Interviewer: The target is a polymerase beta nucleotidyltransferase domain-containing protein from Xanthomonadaceae: MDLEVIEAVLLKWARQEPIIAKIHLFGSRLRGDHRPDSDIDIAVELDLSAAPGVDFSDGFATFSRYSEHWEAELAQRLPIPVDLEFYHGPEETPILHAGLERSGKLIYEKFR

The starting nanobody, numbered sequentially along its chain, is: QVQLVESGGGLVQPGGSLRLSCAASGRGFENNAINWVRQPPGKGLEWVSGISGDGNIAVYADSVEGRFTIIRDNDKKMVYLQMTSLKTEDTAVYYCAKDGPLTLLYRLQLGSEGQGTQVTVSS

Predicted complex (target, then binder):
């Protein structure tokens, strides 16, 4: 499955989820050094103003509530597993931030 | 400077109960929300429960709601996680974190230590 097809599926999915602010593709599939069975690595930023309930964790609890459901939905749309990671900027998620700066691609932004 | 130390883990059978403790030292504990998170074997961190600084609002992950209770005693600078009806999927290292657990996530991603308290649910 081509990267462009993967991106199109992810874009369509993200547009249907009000609490997703941004989606970044990263990892081996973006670099092109992946195995055929490698997971699709996605960093997710949240719009917490659109999230229901109380969150004392800067969005981690909200991400945790939805991440398994989102991965299950994407497994119905893609033949390769999606690995979702929570991204909250350089100070709160610095390792993921550095990885995204090296080889990340922003593929969805809620208000563009 | 607030330091948090977890304790109270152990080996229990399914259906059992256990109470975890989070002891704070330093000033300002009462102004901060506290979260419990856990790391199951071979998996990433999972948020479990959170409690407001004054103790008046408690929130829970769907997987533990009705079974776990988070409790706060600001006079003793303690937060507890009372766990009942334990299941094998509750097996994990449990951590407490001040306000947001993202700094804890960073330290654990660096592989820096085996801190936390181990809960093992096995027959």
């Amino acid at each position: 499955m081509d990267l462009e097809v993967i991106e199109a599926v992810l874009l369509k999915w993200a547009r249907q989820e009000p609490i997703i602010a941004k989606i970044h593709l990263f990892g081996s599939r973006l670099r092109g050094d992946h195995r055929p069975d490698s997971d699709i690595d996605i960093a997710v930023e949240l719009d917490l103003s659109a999230a229901p309930g109380v969150d004392f964790s800067d969005g981690f609890a909200t991400f945790s509530r939805y991440s398994e459901h989102w991965e299950a939905e994407l497994a119905q749309r893609l033949p390769i597993p999606v690995d979702l990671e929570f991204y909250h900027g350089p100070e709160e998620t610095p390792i993921l931030h550095a990885g995204l700066e090296r080889s990340g691609k922003l593929i969805y932004e809620k208000f563009r | 400077q607030v330091q948090l130390v977890e304790s109270g883990g152990g080996l229990v059978q399914p259906g059992g109960s256990l109470r975890l403790s989070c002891a704070a030292s330093g000033r300002g504990f009462e102004n901060n929300a506290i979260n419990w998170v856990r790391q199951p074997p071979g998996k990433g961190l999972e948020w479990v429960s959170g409690i407001s600084g004054d103790g008046n609002i408690a929130v829970y992950a769907d997987s533990v709601e009705g079974r776990f209770t988070i409790i706060r005693d600001n006079d003793k600078k303690m937060v507890y996680l009372q766990m009942t009806s334990l299941k094998t999927e509750d097996t994990a290292v449990y951590y407490c974190a001040k306000d947001g657990p993202l700094t804890l996530l960073y330290r654990l991603q660096l592989g820096s230590e085996g801190q936390g308290t181990q809960v093992t649910v096995s027959s």

Designer: Every structure and outcome here comes from comparing computed predictions, not from measurement.

Interviewer: What happens with the binder mutation Gly50 to Ile?

Designer: It scores below the starting design, which remains our template, the best design so far. Gly50 only grazes target Phe56, and with Ile there is no reliable pose. A branched side chain probably lacks room.

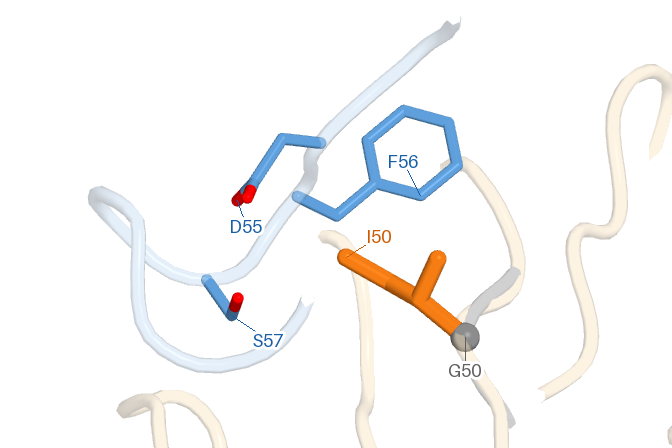
Gly50 to Ile overlaid on the earlier pose, with the old residue gray, the new orange, and target Asp55, Phe56 and Ser57 blue. The close-ups each come from a single predicted structure, whose polar contacts are dashed; the text counts only contacts that most of the models share.

Interviewer: And Thr103 to Ile?

Designer: It scores level with the template. Thr103 has no consistent partner, while Ile rests against target Glu92, a contact that brings no evident benefit.

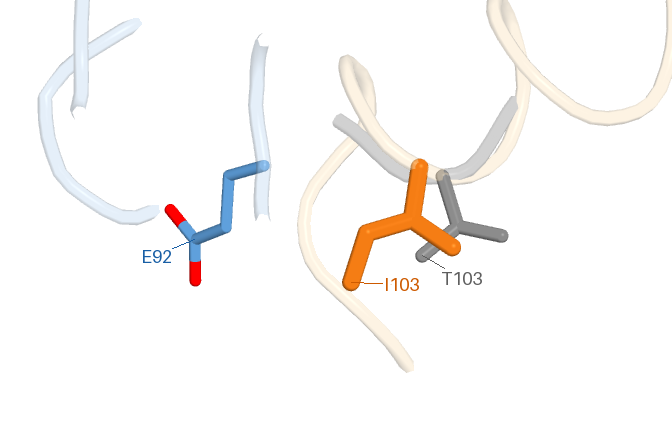
Thr103 to Ile beside target Glu92.

Interviewer: What about Leu105 to Val with Gln109 to Ile?

Designer: The prediction hardly moves. Neither residue at 105 engages the target steadily, and Ile109 simply takes over glutamine's contact with target Ile95.

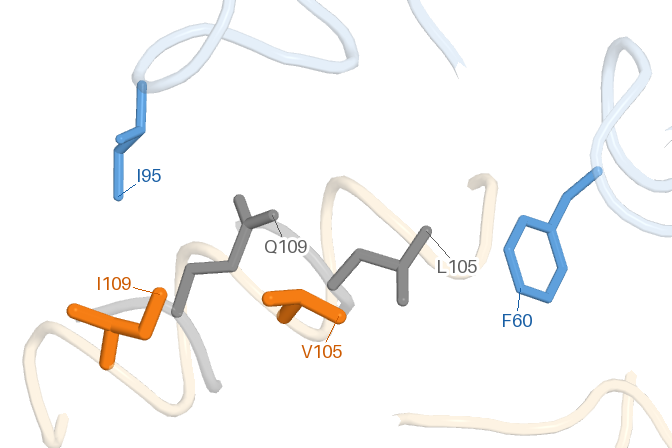
Gln109 to Ile and Leu105 to Val, with target Phe60 and Ile95.

Interviewer: Ala33 to Tyr with Asp99 to Ile?

Designer: That variant comes out far behind. Ala33 lies against target Phe56, and Asp99 brushes target Phe56 and Ser57. Afterward the binder's placement is uncertain. Crowding is plausible, but either mutation could be responsible.

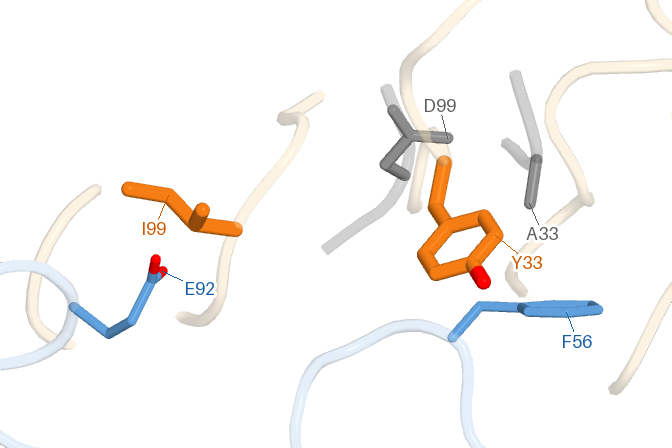
Ala33 to Tyr and Asp99 to Ile, with target Phe56 and Glu92.

Interviewer: How does Gly50 to Val with Leu102 to Arg fare?

Designer: It is predicted to destabilize the complex greatly, leaving no dependable pose. Leu102 normally nestles among target Phe60, Phe86, His88 and Glu92. Arginine may fit that largely aromatic patch poorly, while valine may crowd target Phe56.

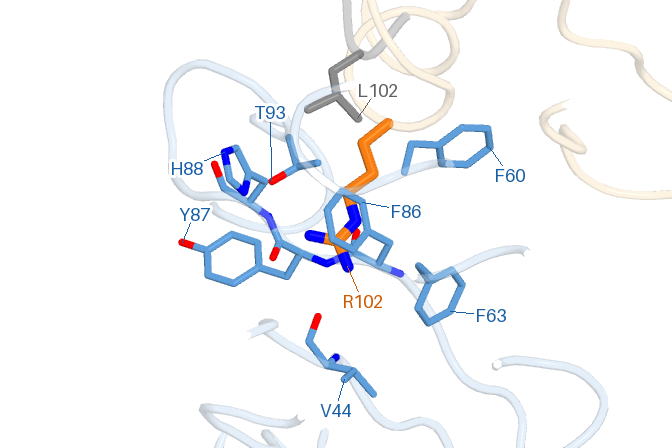
Leu102 to Arg overlaid on the earlier pose, near target Phe60, Phe86 and His88.

Interviewer: Ile57 to Leu with Tyr106 to Ile?

Designer: They roughly tie with the template. Leu57 keeps target Phe56 and adds Val54, and binder Asn35 gains packing against Phe56. Ile106, though, holds target Pro94 but loses Ile95, so the changes may cancel.

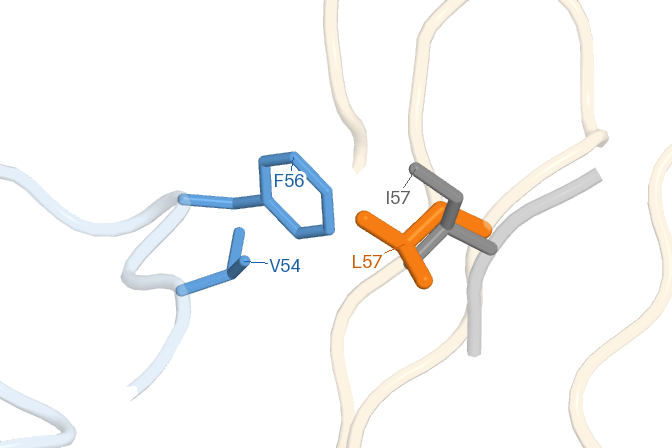
Ile57 to Leu beside target Val54 and Phe56.

Interviewer: Ile57 to Ala with Thr103 to Lys?

Designer: This pair comes out ahead and becomes the template. The smaller Ala57 still meets target Phe56, Lys103 reaches target Glu92, and binder Asn35 picks up target Ser57. Lysine's positive charge might suit the glutamate better than isoleucine does, but neither mutation appears alone.

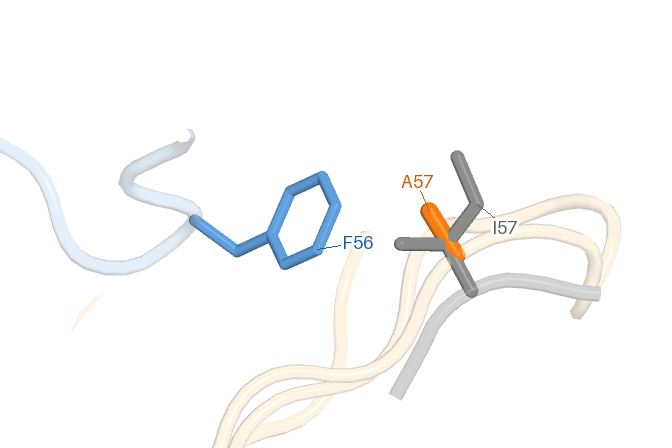
Ile57 to Ala beside target Phe56.

Interviewer: What does Tyr106 to Leu do?

Designer: It scores about the same, so the template keeps Tyr. Both side chains cover target Pro94 and Ile95, suggesting that this nonpolar contact needs no aromatic ring.

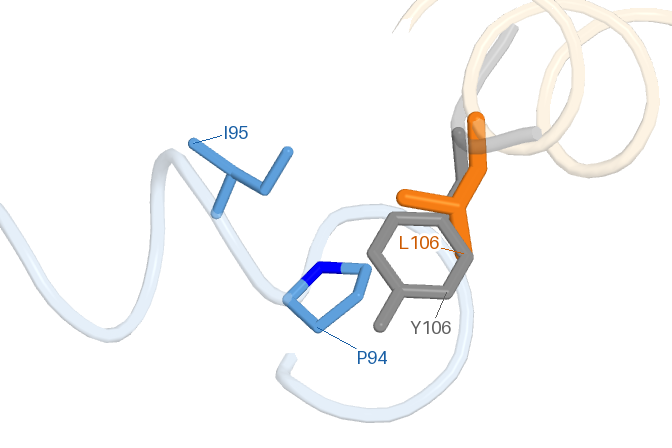
Tyr106 to Leu beside target Pro94 and Ile95.

Interviewer: Val59 to Tyr with Gly100 to Ala?

Designer: The variant scores far below the template. Val59 sits against target Val54 and Phe56, while Gly100 skims target Phe56, Ser57 and Asp58. Both substitutions add bulk along that loop, but without a trustworthy new pose, crowding remains a guess.

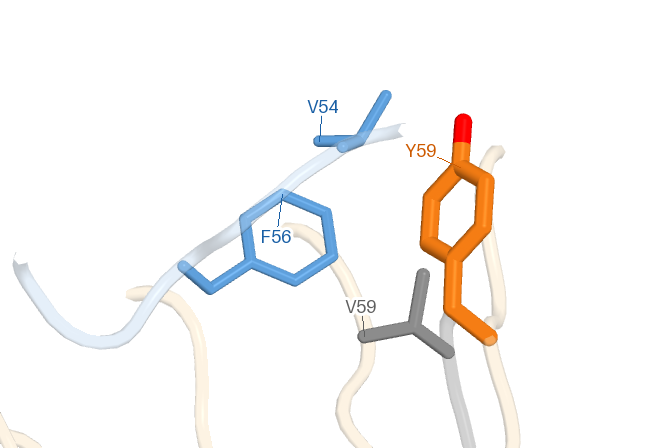
Val59 to Tyr beside target Val54 and Phe56.

Interviewer: And Gly100 to Ser?

Designer: It is predicted to stabilize the complex and is carried forward. Serine still skims target Ser57 and Asp58, and now Glu92 in place of Phe56. Binder Leu45 gains target Phe60, while Lys103 loses Glu92. A small hydroxyl may suit these polar neighbors, though such light contacts don't settle the cause.

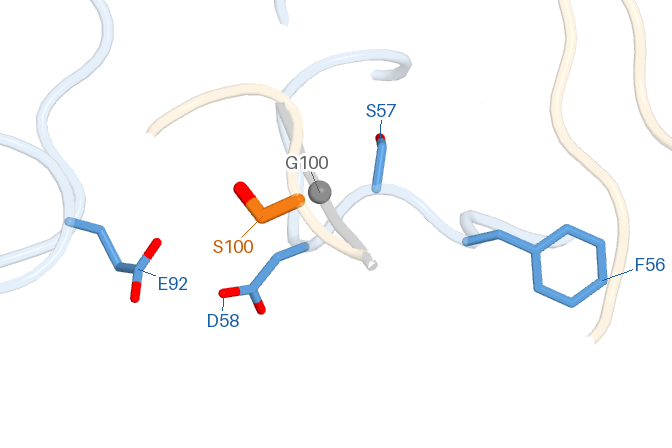
Gly100 to Ser among target Phe56, Ser57, Asp58 and Glu92.

Interviewer: Leu102 to Trp with Gln109 to Tyr?

Designer: They come out behind in the prediction. Trp102 keeps target Phe86 and Glu92, adds Phe60 and a hydrogen bond to the Asp58 backbone, but gives up His88 and Thr93. Tyr109 retains target Ile95. Other contacts appear, including a hydrogen bond from binder Ser100 to target Glu92, so leucine's fit may matter more than extra contacts.

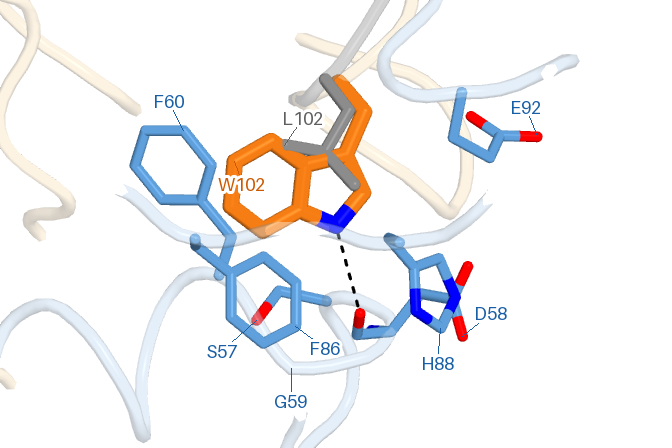
Leu102 to Trp among target Asp58, Phe60, Phe86, His88 and Glu92.

Interviewer: What about Ser100 to Tyr with Pro101 to Ser?

Designer: That falls far behind. Tyr100 finds no lasting partner, and where proline presses on target Ser57 and Phe60, Ser101 only grazes Ser57. Binder Asn35 also loses target Ser57, and Tyr106 loses target Ile95. Proline's rigidity may help shape this binder loop, though tyrosine's bulk could also disrupt it.

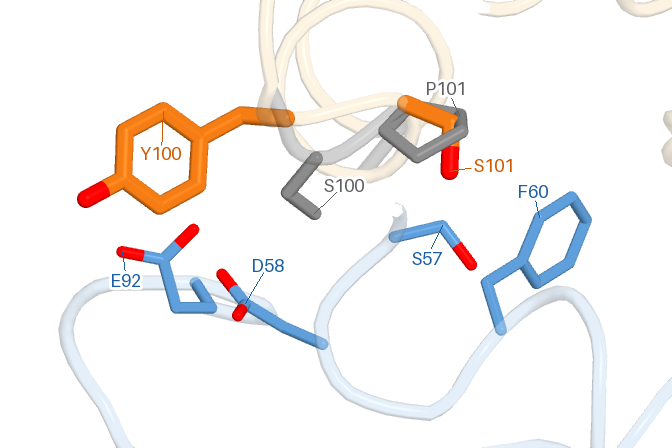
Ser100 to Tyr and Pro101 to Ser, with target Ser57, Asp58, Phe60 and Glu92.

Interviewer: Gly50 to Glu with Leu102 to Val?

Designer: A large destabilization is predicted, with no convincing pose. Glutamate brings bulk and charge beside target Phe56, and the shorter valine may not span leucine's contacts with target Phe86, His88, Glu92 and Thr93.

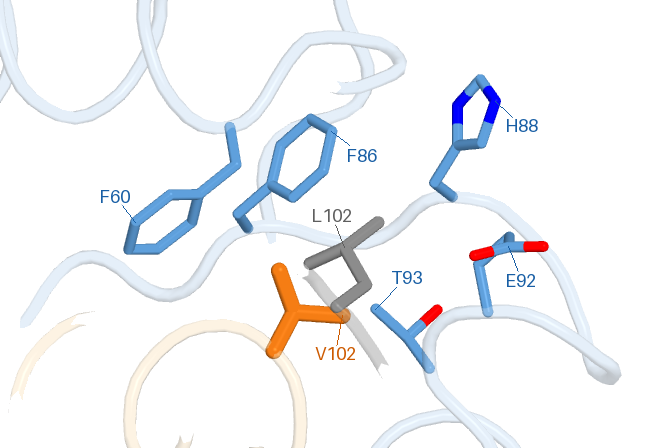
Leu102 to Val among target Phe60, Phe86, His88, Glu92 and Thr93.

Interviewer: How about Ala33 to Phe?

Designer: It scores far below the template. Alanine's methyl group fits against target Phe56, whereas with phenylalanine the binder cannot be placed reliably. Together with the Tyr33 variant, this suggests there is no room for a ring.

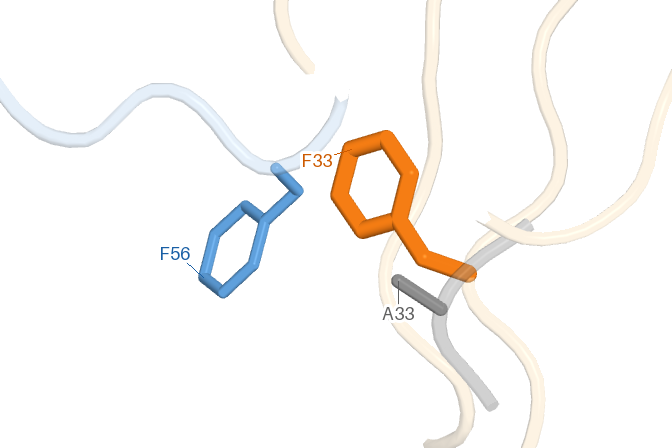
Ala33 to Phe beside target Phe56.

Interviewer: Asn35 to Thr with Gly50 to Glu?

Designer: This comes out far behind. Thr35 loses asparagine's hydrogen bond to the target Phe56 backbone and its contact with Ser57. Glu50 lies against Phe56 and bonds to that backbone itself, but approaches target Asp55, where like charges probably repel. Binder Val59 also loses Phe56.

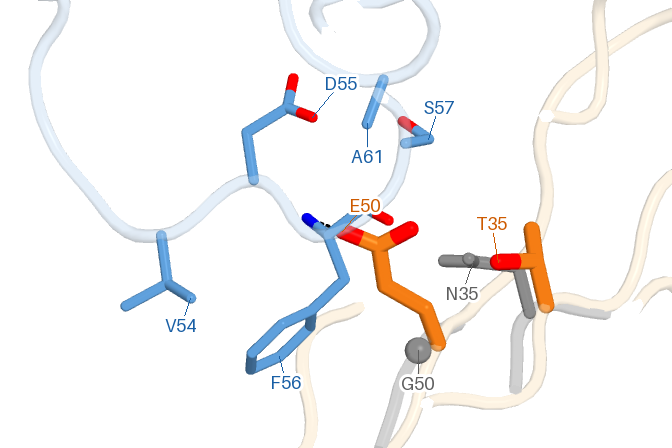
Gly50 to Glu and Asn35 to Thr, near target Asp55, Phe56 and Ser57.

Interviewer: Tyr106 to Leu with Gln109 to Tyr?

Designer: The pair scores above the template and replaces it. The partners are unchanged: target Pro94 and Ile95 for position 106, and Ile95 for 109. Since Leu106 alone is neutral on an earlier template, Tyr109 may cover Ile95 better than glutamine, or the two may work together.

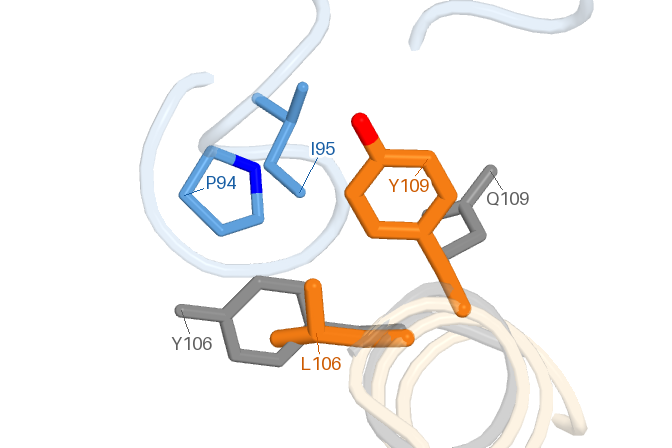
Tyr106 to Leu and Gln109 to Tyr, with target Pro94 and Ile95.

Interviewer: And Asn35 to Leu with Leu102 to Asn?

Designer: They are predicted to destabilize the complex severely, and the pose becomes uncertain. Leucine's side chain cannot replace the hydrogen bond to target Phe56, and polar Asn102 probably suits target Phe60 and Phe86 poorly.

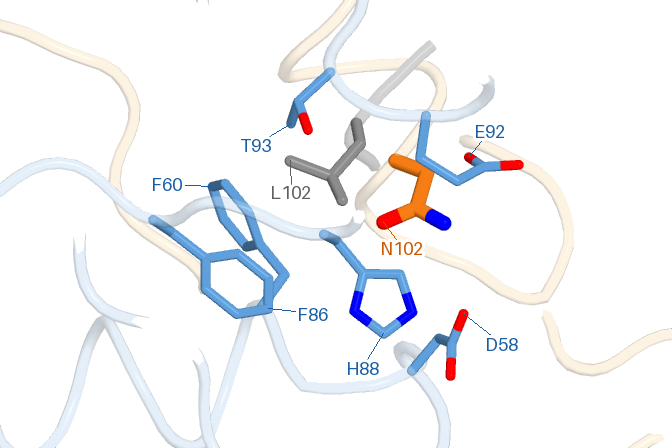
Leu102 to Asn overlaid on the earlier pose, near target Phe60, Phe86 and His88.

Interviewer: Ile51 to Glu with Ser52 to Met?

Designer: That variant scores far lower. Ser52 rests on target Phe56, which Ile51 scarcely reaches, and no clear pose emerges afterward. Methionine may be too long, or glutamate may disturb the nanobody's own packing.

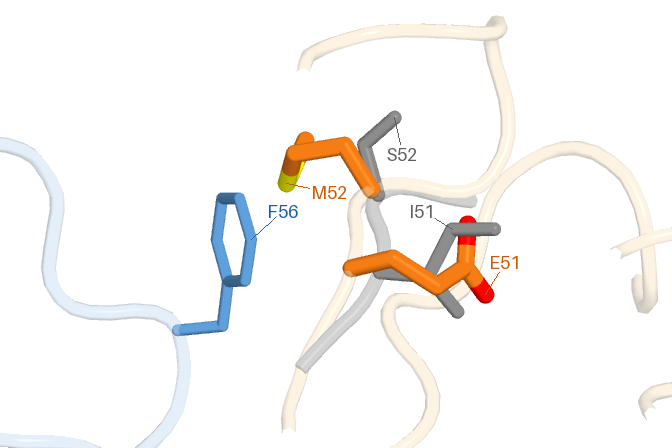
Ser52 to Met and Ile51 to Glu beside target Phe56.

Interviewer: Ser100 to Gly with Leu102 to Asp?

Designer: It comes out behind. Gly100 has no steady partner, and Asp102 leaves the aromatic patch for target Thr93, Pro94 and Ile95, hydrogen bonding to the Ile95 and Leu96 backbone. Binder Val37 replaces Leu45 on target Phe60, binder Asn35 and Pro101 lose target Ser57, and binder Asp99 nears the like-charged target Glu92. The interface seems to shift to accommodate aspartate.

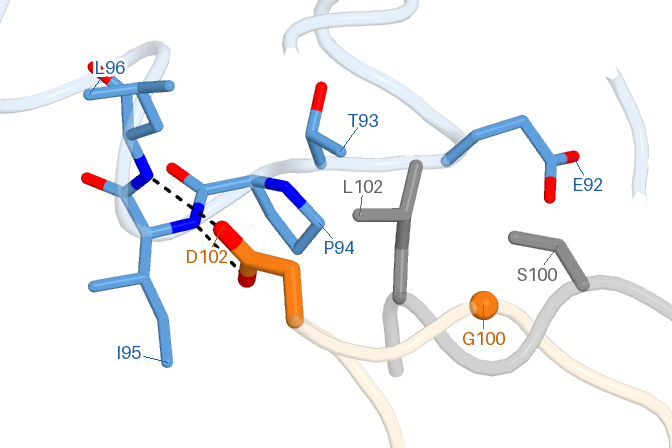
Leu102 to Asp and Ser100 to Gly, with the old binder overlaid on the new pose, near target Glu92 through Leu96.

Interviewer: Which design is best overall?

Designer: The one combining Ile57 to Ala, Gly100 to Ser, Thr103 to Lys, Tyr106 to Leu and Gln109 to Tyr. It scores far above the start, with a confidently predicted interface: QVQLVESGGGLVQPGGSLRLSCAASGRGFENNAINWVRQPPGKGLEWVSGISGDGNAAVYADSVEGRFTIIRDNDKKMVYLQMTSLKTEDTAVYYCAKDSPLKLLLRLYLGSEGQGTQVTVSS

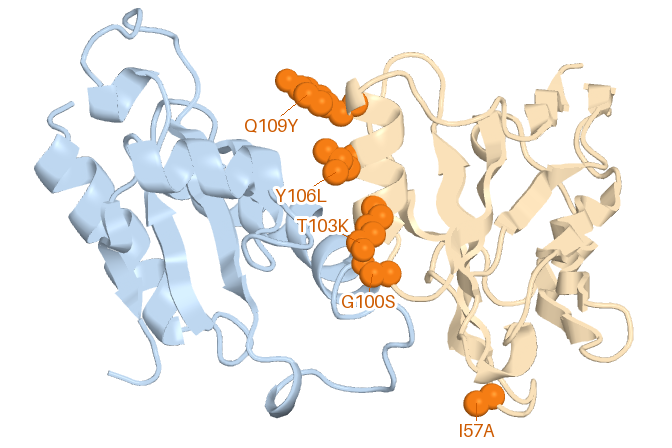
The final complex, with the target pale blue, the binder pale orange and the mutated side chains as orange spheres.

Interviewer: So what does this target want from a binder?

Designer: The predictions favor compact residues around target Phe56: binder Ala33, Gly50, Ser52, Ala57 and Val59, with Asn35 hydrogen bonding to its backbone. Around target Phe60 they favor the nonpolar binder residues Leu45, Trp47, Pro101 and Leu102, the last also reaching target Phe86 and His88. Target Pro94 and Ile95 are best covered by binder Leu106 paired with Tyr109. A small, polar Ser suits binder position 100, while Lys103 is supported only alongside Ala57.

They argue against rings at binder position 33, enlarging Gly50, replacing Asn35, Pro101 or Leu102, and placing acids near target Asp55 or Glu92. Only Phe33 and Ile50 lose as single mutations, so the other cautions are less certain.